Student: One isoleucine on this target, at the end of a short helix, is touched by both interface helices of the starting minibinder. The target is an HDIG domain-containing protein from Chitinophagaceae.

Target sequence: MLNSRMQLFVQDLLKSLPAAYSYHNVNHTLSVQHQANAIAQQLGITGRDAALIDAAALWHDTGYLITYAGHEEASCGLARKHLPEFGFSQQEITAICSMIMATKLPQAPQNIGGEILADADLAYLGTTSAAATAETLFEELSAIKPGFTRQQWRTQQLDFISHHQYFTIPCQEKFEPLKQVYLAALRKNEG

Starting binder: MKFLENEEFFVEHARNLYDWLRERGKSPEDAKEYIMDLRQEYYGFTEEEYEYYRKLLDRVASER

Here is the predicted structure of the unmutated complex.
């Protein structure tokens, strides 16, 4: 079992997030971590490189403890503070932070690890649960931003999803078809 | 980076993190230092901002 102390630490830390964070919570992090590991395996990435991707996924949203906007840089701060005690070198921490920054919109990954994490972070768009999962994000945004409307949310989703692309071949094959179904449904539901 | 604009945001997140640190055995002083160090690293507070938010954190901790 790879670094189970770190896993439990971050899962426990994420429980301190506000209850209003109905999307950015421990379950989202665990789902992203699972997807990132699955993509890495499909691409034949093993050993230490896979461990770096796993850590990046686990830590990628910890910055929500500090800030909502700009959480990706804040997550890197938490990673730099804690990862040495879990056995990561400074060079490895730099690589982990590069992957975390790939989750910032618009996504611009600089390497395969960043591509994997960027894809994992948005895998939900390509599932039968896309609408239900998006609803939890709308609820969270409504709690954070007074006056945020469903029409604003619909506009943001259409803009974001129409410009989104999966970077890795496994995600293009697995998630793109259902993402297109979700996008089509958004376009039909009230202009 | 965005400056923290909302005291309620700071108080809520600081309270939750303070309770988490205390449950893990950190002293009140160590918990407050951890929280302020994270905020300072991200926000880059001026001396005046740091003292303002430090006093706010002291109040949060005293209410626990």
């Amino acid at each position: 079992m790879l670094n189970s102390r770190m896993q439990l630490f971050v899962q426990d830390l994420l429980k301190s997030l506000p209850a209003a964070y109905s999307y950015h919570n421990v379950n989202h992090t665990l789902s992203v971590q699972h997807q990132a590991n699955a993509i890495a395996q499909q691409l034949g990435i093993t050993g230490r490189d896979a461990a770096l991707i796993d850590a990046a996924a686990l830590w990628h949203d910890t910055g929500y403890l500090i800030t909502y906007a700009g959480h990706e840089e804040a997550s890197c701060g938490l990673a730099r503070k804690h990862l040495p005690e879990f056995g990561f070198s400074q060079q490895e921490i730099t690589a982990i932070c590069s992957m975390i920054m790939a989750t910032k919109l618009p996504q611009a990954p600089q390497n395969i690890g960043g591509e994997i994490l960027a894809d994992a972070d948005l895998a939900y768009l390509g599932t039968t649960s896309a609408a239900a999962t998006a609803e939890t994000l709308f609820e969270e945004l409504s709690a954070i931003k007074p006056g945020f409307t469903r029409q604003q949310w619909r506009t943001q989703q259409l803009d974001f999803i129409s410009h989104h692309q999966y970077f890795t071949i496994p995600c293009q094959e697995k998630f793109e078809p259902l993402k297109q179904v979700y996008l089509a449904a958004l376009r039909k539901n009230e202009g | 980076m965005k400056f923290l604009e909302n005291e309620e945001f700071f108080v809520e997140h600081a309270r939750n993190l303070y309770d988490w640190l205390r449950e893990r055995g950190k002293s009140p002083e160590d918990a407050k230092e951890y929280i302020m160090d994270l905020r300072q690293e991200y926000y880059g507070f001026t001396e005046e901002e740091y003292e303002y938010y430090r006093k706010l954190l002291d109040r949060v901790a005293s209410e626990r």

Tutor: That is the target's Ile66. Binder helix 1 runs from there past the target's Pro18 to Asp12, while helix 2 faces Glu73 through His82. Every structure and outcome here is computed from a model of the interface, not measured.

Student: What happens with Arg24 to Trp in the binder?

Tutor: Predicted binding is reduced. The arginine, on helix 1, lies against the target's Phe9 and forms a salt bridge with Asp12. Tryptophan cannot supply that charge, and the model finds no reliable placement for this variant.

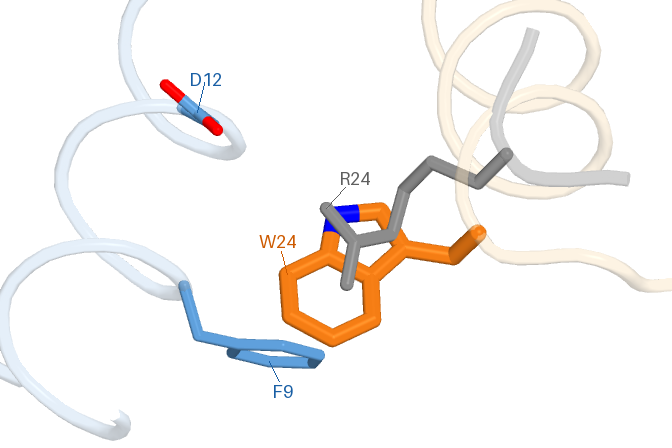
Arg24 to Trp beside target Phe9 and Asp12, with the old side chain gray, the new one orange and target residues blue. Each close-up shows one of several predicted models, with close polar atoms joined by dashes; only those that persist from model to model count as bonds in the text.

Student: And Asn16 to Phe?

Tutor: It is computed to be unfavorable. This helix 1 asparagine hydrogen bonds to the backbone of the target's Ser16. Phenylalanine touches Ser16 and Pro18 but has no polar group, so the added contact apparently does not repay the lost bond.

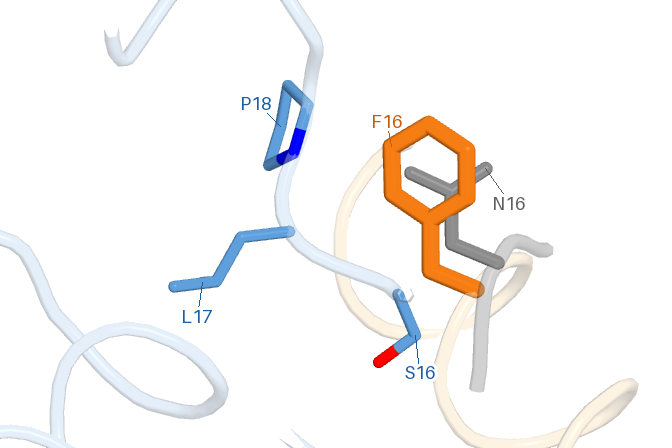
Asn16 to Phe near target Ser16, Leu17 and Pro18.

Student: How does Tyr43 to Asn fare?

Tutor: Predicted binding is reduced. From helix 2, the tyrosine hydrogen bonds to the backbone of the target's Ile66. Asparagine is polar too, but probably too short, and keeps no lasting contact.

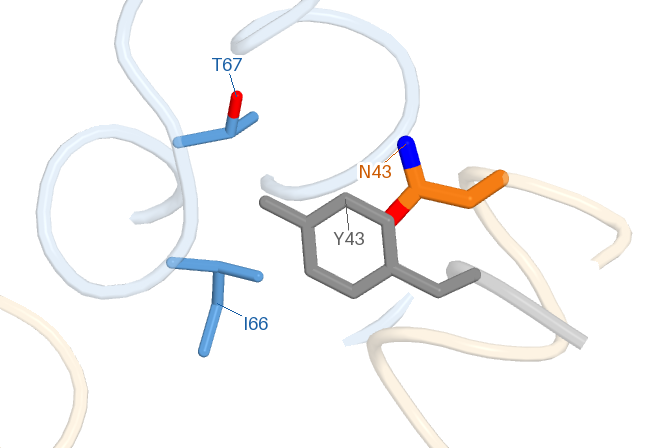
Tyr43 to Asn near target Ile66 and Thr67.

Student: What about Glu12 to Phe with Arg24 to Tyr?

Tutor: The pair is computed to be unfavorable. Phenylalanine on helix 1 meets the target's Pro18, as glutamate did. Tyrosine gives up the arginine's contacts with target Phe9 and Asp12, and the binder shifts. The lost charge may matter, but the two effects cannot be separated.

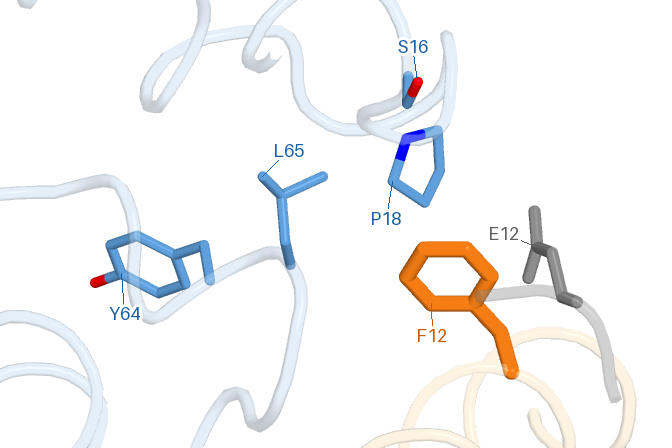
Glu12 to Phe near target Ser16, Pro18, Tyr64 and Leu65.

Student: The next step combines Trp20 to Tyr and Tyr42 to Gln.

Tutor: Predicted binding is sharply reduced, and the binder's placement becomes uncertain. Trp20 on helix 1 covers the target's Phe9, Asp12, Leu13 and Ser16, hydrogen bonding to Asp12. Tyr42 on helix 2 rests against target Ile66, Thr67, Glu73 and Ala74. Shrinking one ring and removing the other plausibly loosens both helices.

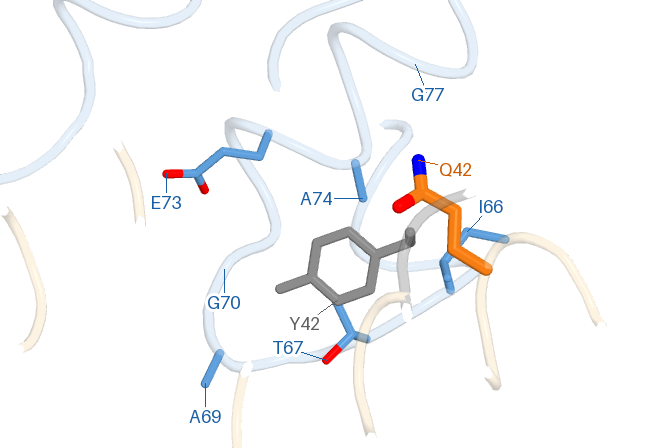
Tyr42 to Gln among target Ile66, Thr67, Glu73 and Ala74.

Student: What does the binder's Phe9 to Ile do?

Tutor: It is computed to be unfavorable. The helix 1 ring lies over the target's Ile66, Thr67 and Tyr68, whereas isoleucine touches Ile144 instead. Binder Arg39 and Tyr43 also lose their hydrogen bonds to the target backbone. A broad, flat side chain may seat the binder better than a branched one.

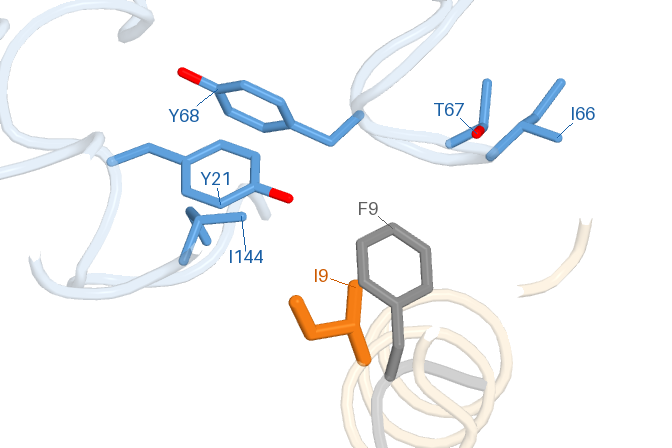
Binder Phe9 to Ile near target Ile66, Thr67, Tyr68 and Ile144.

Student: And Phe9 to Leu together with Leu38 to Phe?

Tutor: That is computed to be strongly unfavorable, with no dependable model of the complex. Binder position 9 again loses its ring. Leu38, on helix 2, nestles among the target's Ile66, Leu78 and Lys81, where phenylalanine might be too bulky. Either could be responsible.

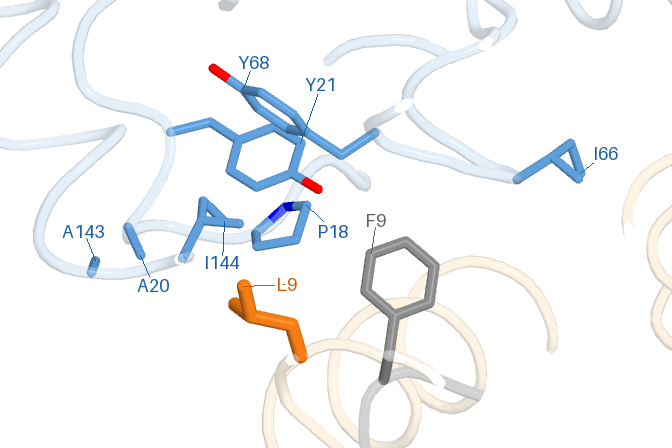
Binder Phe9 to Leu near target Pro18, Tyr21, Ile66 and Ile144.

Student: How about Trp20 to His with Tyr34 to Thr?

Tutor: Predicted binding is greatly reduced, and the model cannot settle on a placement. Histidine offers less nonpolar surface than tryptophan to the target's Phe9 and Leu13. Tyr34, on helix 2, leans on target Lys81 and hydrogen bonds to His82, which threonine is probably too short to do.

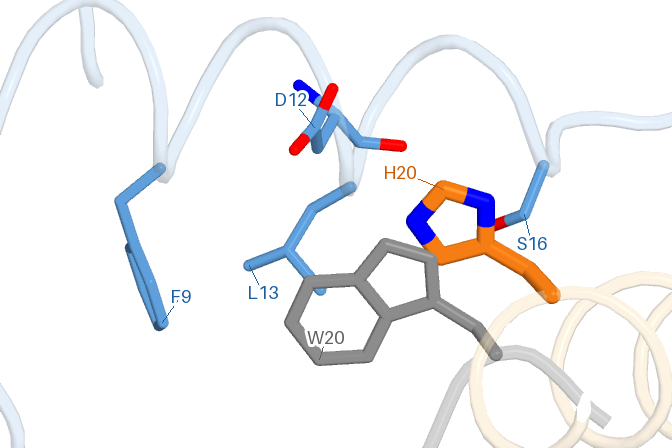
Trp20 to His beside target Phe9, Asp12, Leu13 and Ser16.

Student: What comes of Leu38 to Ile?

Tutor: Predicted binding is greatly improved, and this becomes the current lead. Isoleucine touches the same target residues as leucine: Ile66, Leu78 and Lys81. Elsewhere, the binder's Lys2 gains a salt bridge with target Glu73. Branching closer to the backbone may fit this hydrophobic patch better, though the contacts alone do not explain so large a gain.

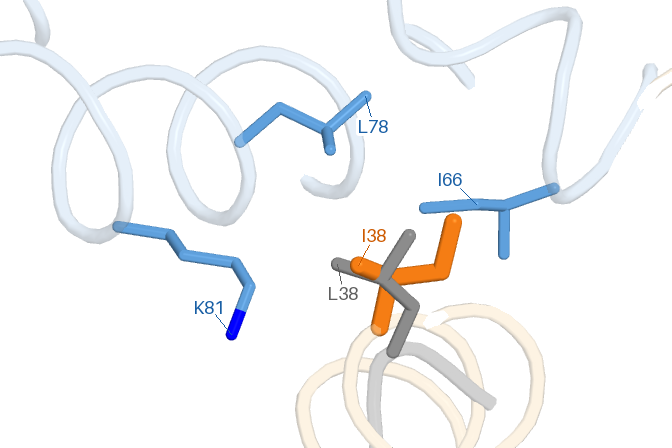
Leu38 to Ile among target Ile66, Leu78 and Lys81.

Student: On that lead, what about Lys2 to Ser with Tyr43 to Leu?

Tutor: Together they are computed to be strongly unfavorable. Serine, in the binder's opening loop, loses the salt bridge to target Glu73. Leucine loses the tyrosine's packing and hydrogen bond at target Ile66. Binder Glu41 also parts from target Arg80, so the cost may be spread over several polar links.

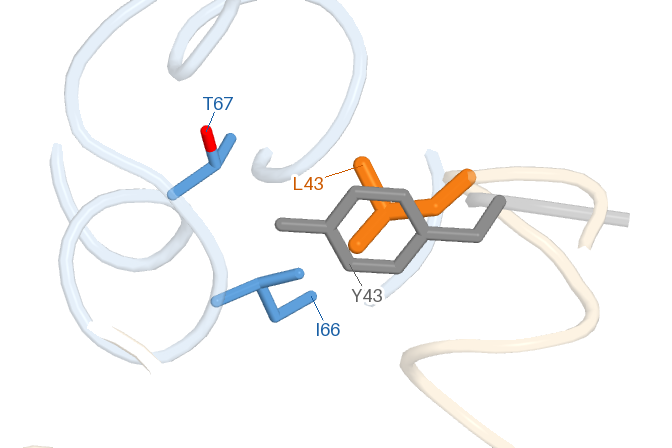
Tyr43 to Leu near target Ile66 and Thr67.

Student: And Glu12 to Leu with Leu17 to Ile?

Tutor: Predicted binding is reduced. On helix 1, the new leucine still meets the target's Pro18. Residue 17, which only grazed target Leu13 and Ser16, now rests on Leu65. The bridge from binder Lys2 to target Glu73 disappears, but the local contacts offer no clear explanation.

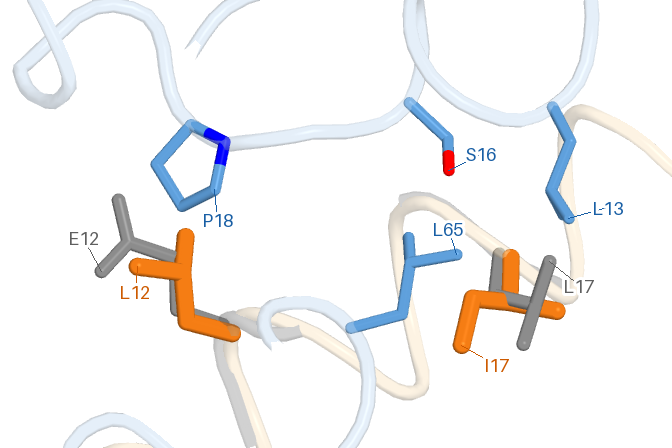
Leu17 to Ile and Glu12 to Leu near target Leu13, Ser16, Pro18 and Leu65.

Student: What happens with Arg24 to Lys and Tyr34 to Ala?

Tutor: This step is computed to be strongly unfavorable, leaving no trustworthy bound arrangement. Lysine keeps the charge that paired with the target's Asp12, though with different geometry. Alanine removes the ring that met target Lys81 and His82. That is the more drastic change, but neither is isolated.

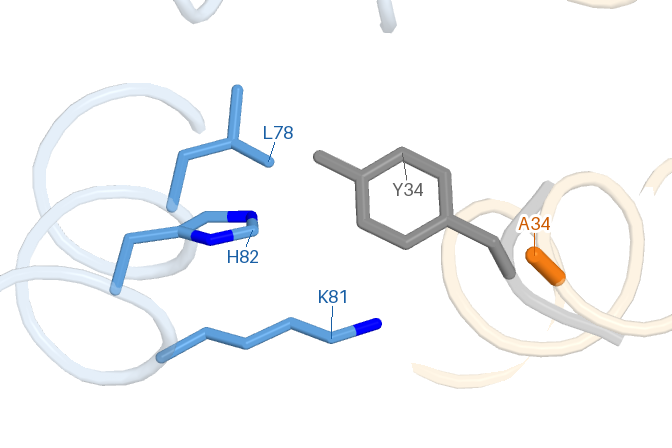
Tyr34 to Ala near target Leu78, Lys81 and His82.

Student: How does Trp20 to Phe do?

Tutor: Predicted binding is essentially unchanged, so the current lead keeps tryptophan. Phenylalanine still covers the target's Asp12, Leu13 and Ser16, while losing the contact with Phe9 and the hydrogen bonds to Asp12. This suggests that nonpolar coverage matters more here than those bonds.

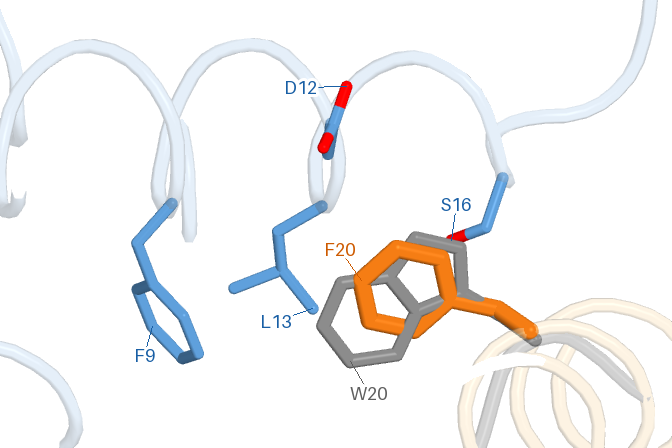
Trp20 to Phe beside target Phe9, Asp12, Leu13 and Ser16.

Student: What about His13 to Lys with Tyr42 to Phe?

Tutor: The pair is computed to be favorable, and both join Ile38 in the current lead. Lysine on helix 1 keeps histidine's contacts with target Pro18, Tyr21 and Leu65, including the hydrogen bond to Tyr21, and adds one to the backbone of Tyr64. Phenylalanine gives up the hydroxyl's bond to the target's Ala69 backbone but stays against Ile66, Thr67 and Ala74. The binder's Phe9 also moves toward target Pro18, Ala20 and Tyr21. Lysine's reach may help, but neither substitution can take sole credit.

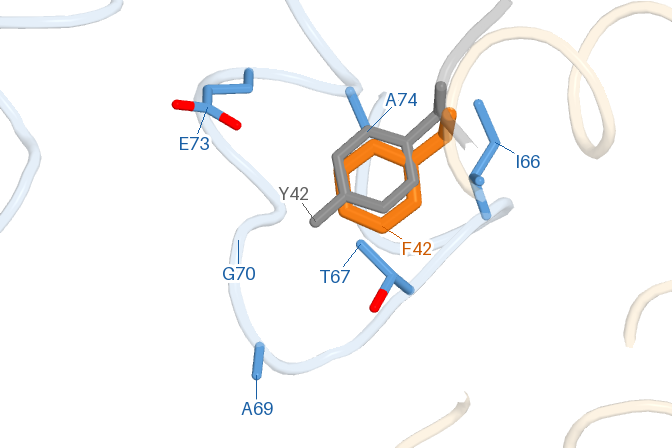
Tyr42 to Phe among target Ile66, Thr67, Ala69, Gly70 and Ala74.

Student: Now Trp20 to Phe together with Arg39 to Phe?

Tutor: Predicted binding is sharply reduced. Residue 20 again loses the target's Phe9. Arg39, on helix 2, has no persistent target contact in this lead, and its replacement touches Ile66. Meanwhile the binder's Phe9 leaves target Pro18, Ala20 and Tyr21. Since Trp20 to Phe was neutral earlier, suspicion falls on a ring crowding in at 39, although the lead has changed since then.

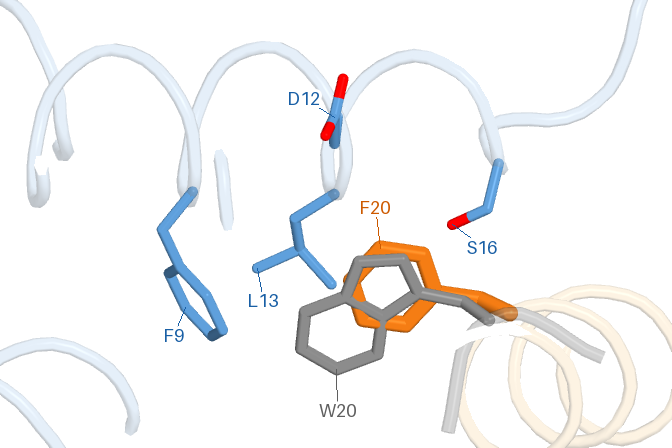
Trp20 to Phe near target Phe9, Asp12, Leu13 and Ser16.

Student: And Ser62 to Glu?

Tutor: Predicted binding stays about the same, and the serine is kept. Neither side chain engages the target from this spot on helix 3. The salt bridge from binder Glu41 to target Arg80 drops out, which suggests it is dispensable here.

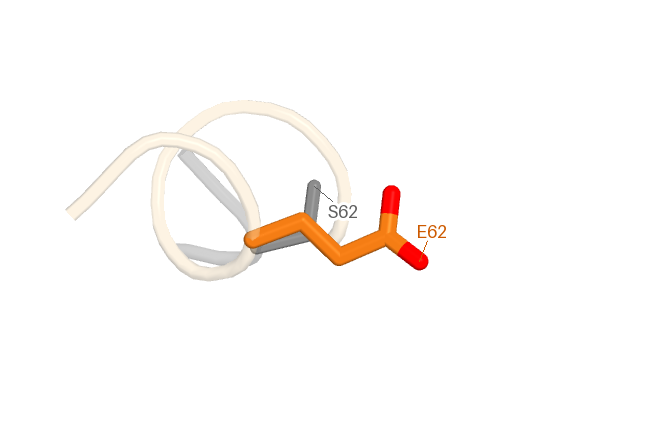
Ser62 to Glu, with no target residue close enough to be drawn.

Student: What results from Lys13 to Tyr with Phe42 to Leu?

Tutor: They are computed to be strongly unfavorable. Tyrosine keeps the hydrogen bond to the target's Tyr21 but loses Leu65 and the Tyr64 backbone, touching Ile66 and Thr67 instead. Leucine lets go of target Ile66, Thr67 and Gly70, meeting only Glu73 and Ala74. Both changes plausibly disturb the fit around Ile66.

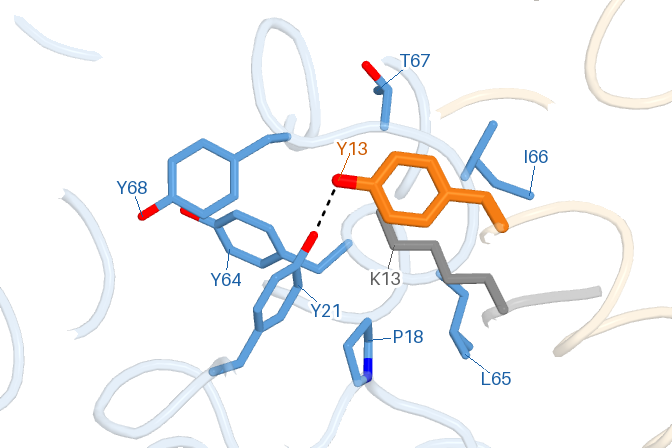
Lys13 to Tyr among target Pro18, Tyr21, Tyr64, Leu65, Ile66 and Thr67.

Student: Which design is best overall?

Tutor: The one carrying Leu38 to Ile, His13 to Lys and Tyr42 to Phe. Its predicted binding is greatly improved over the start, and its interface is modelled with confidence.

Final binder: MKFLENEEFFVEKARNLYDWLRERGKSPEDAKEYIMDIRQEFYGFTEEEYEYYRKLLDRVASER

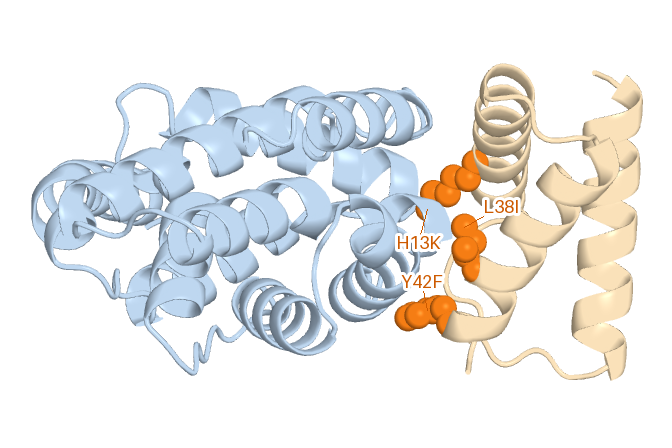
The final complex, with the target pale blue, the binder pale orange and side chains that differ from the start as orange spheres.

Student: So what does this target want from a binder?

Tutor: The predictions favor a close fit around the target's Ile66. On binder helix 2, that means isoleucine at 38, the clearest single gain, an aromatic ring at 42, and tyrosine at 43 to reach the target backbone. Tyr34 against target Lys81 and His82 looks worth keeping, though it is only ever changed alongside another residue.

On helix 1, they favor phenylalanine at 9, asparagine at 16 for the target's Ser16 backbone, and a large nonpolar ring at 20 over target Leu13. Lysine at 13, bonding to target Tyr21 and Tyr64, is favored in combination with Phe42. Arginine at 24, beside target Phe9 and Asp12, does better than every variant that replaces it.

They argue against trading the rings at 9, 34, 42 and 43 for smaller side chains, and against putting aromatics at 16, 24 and probably 39. Extra hydrophobic bulk is not enough for this site, especially where it displaces a polar partner.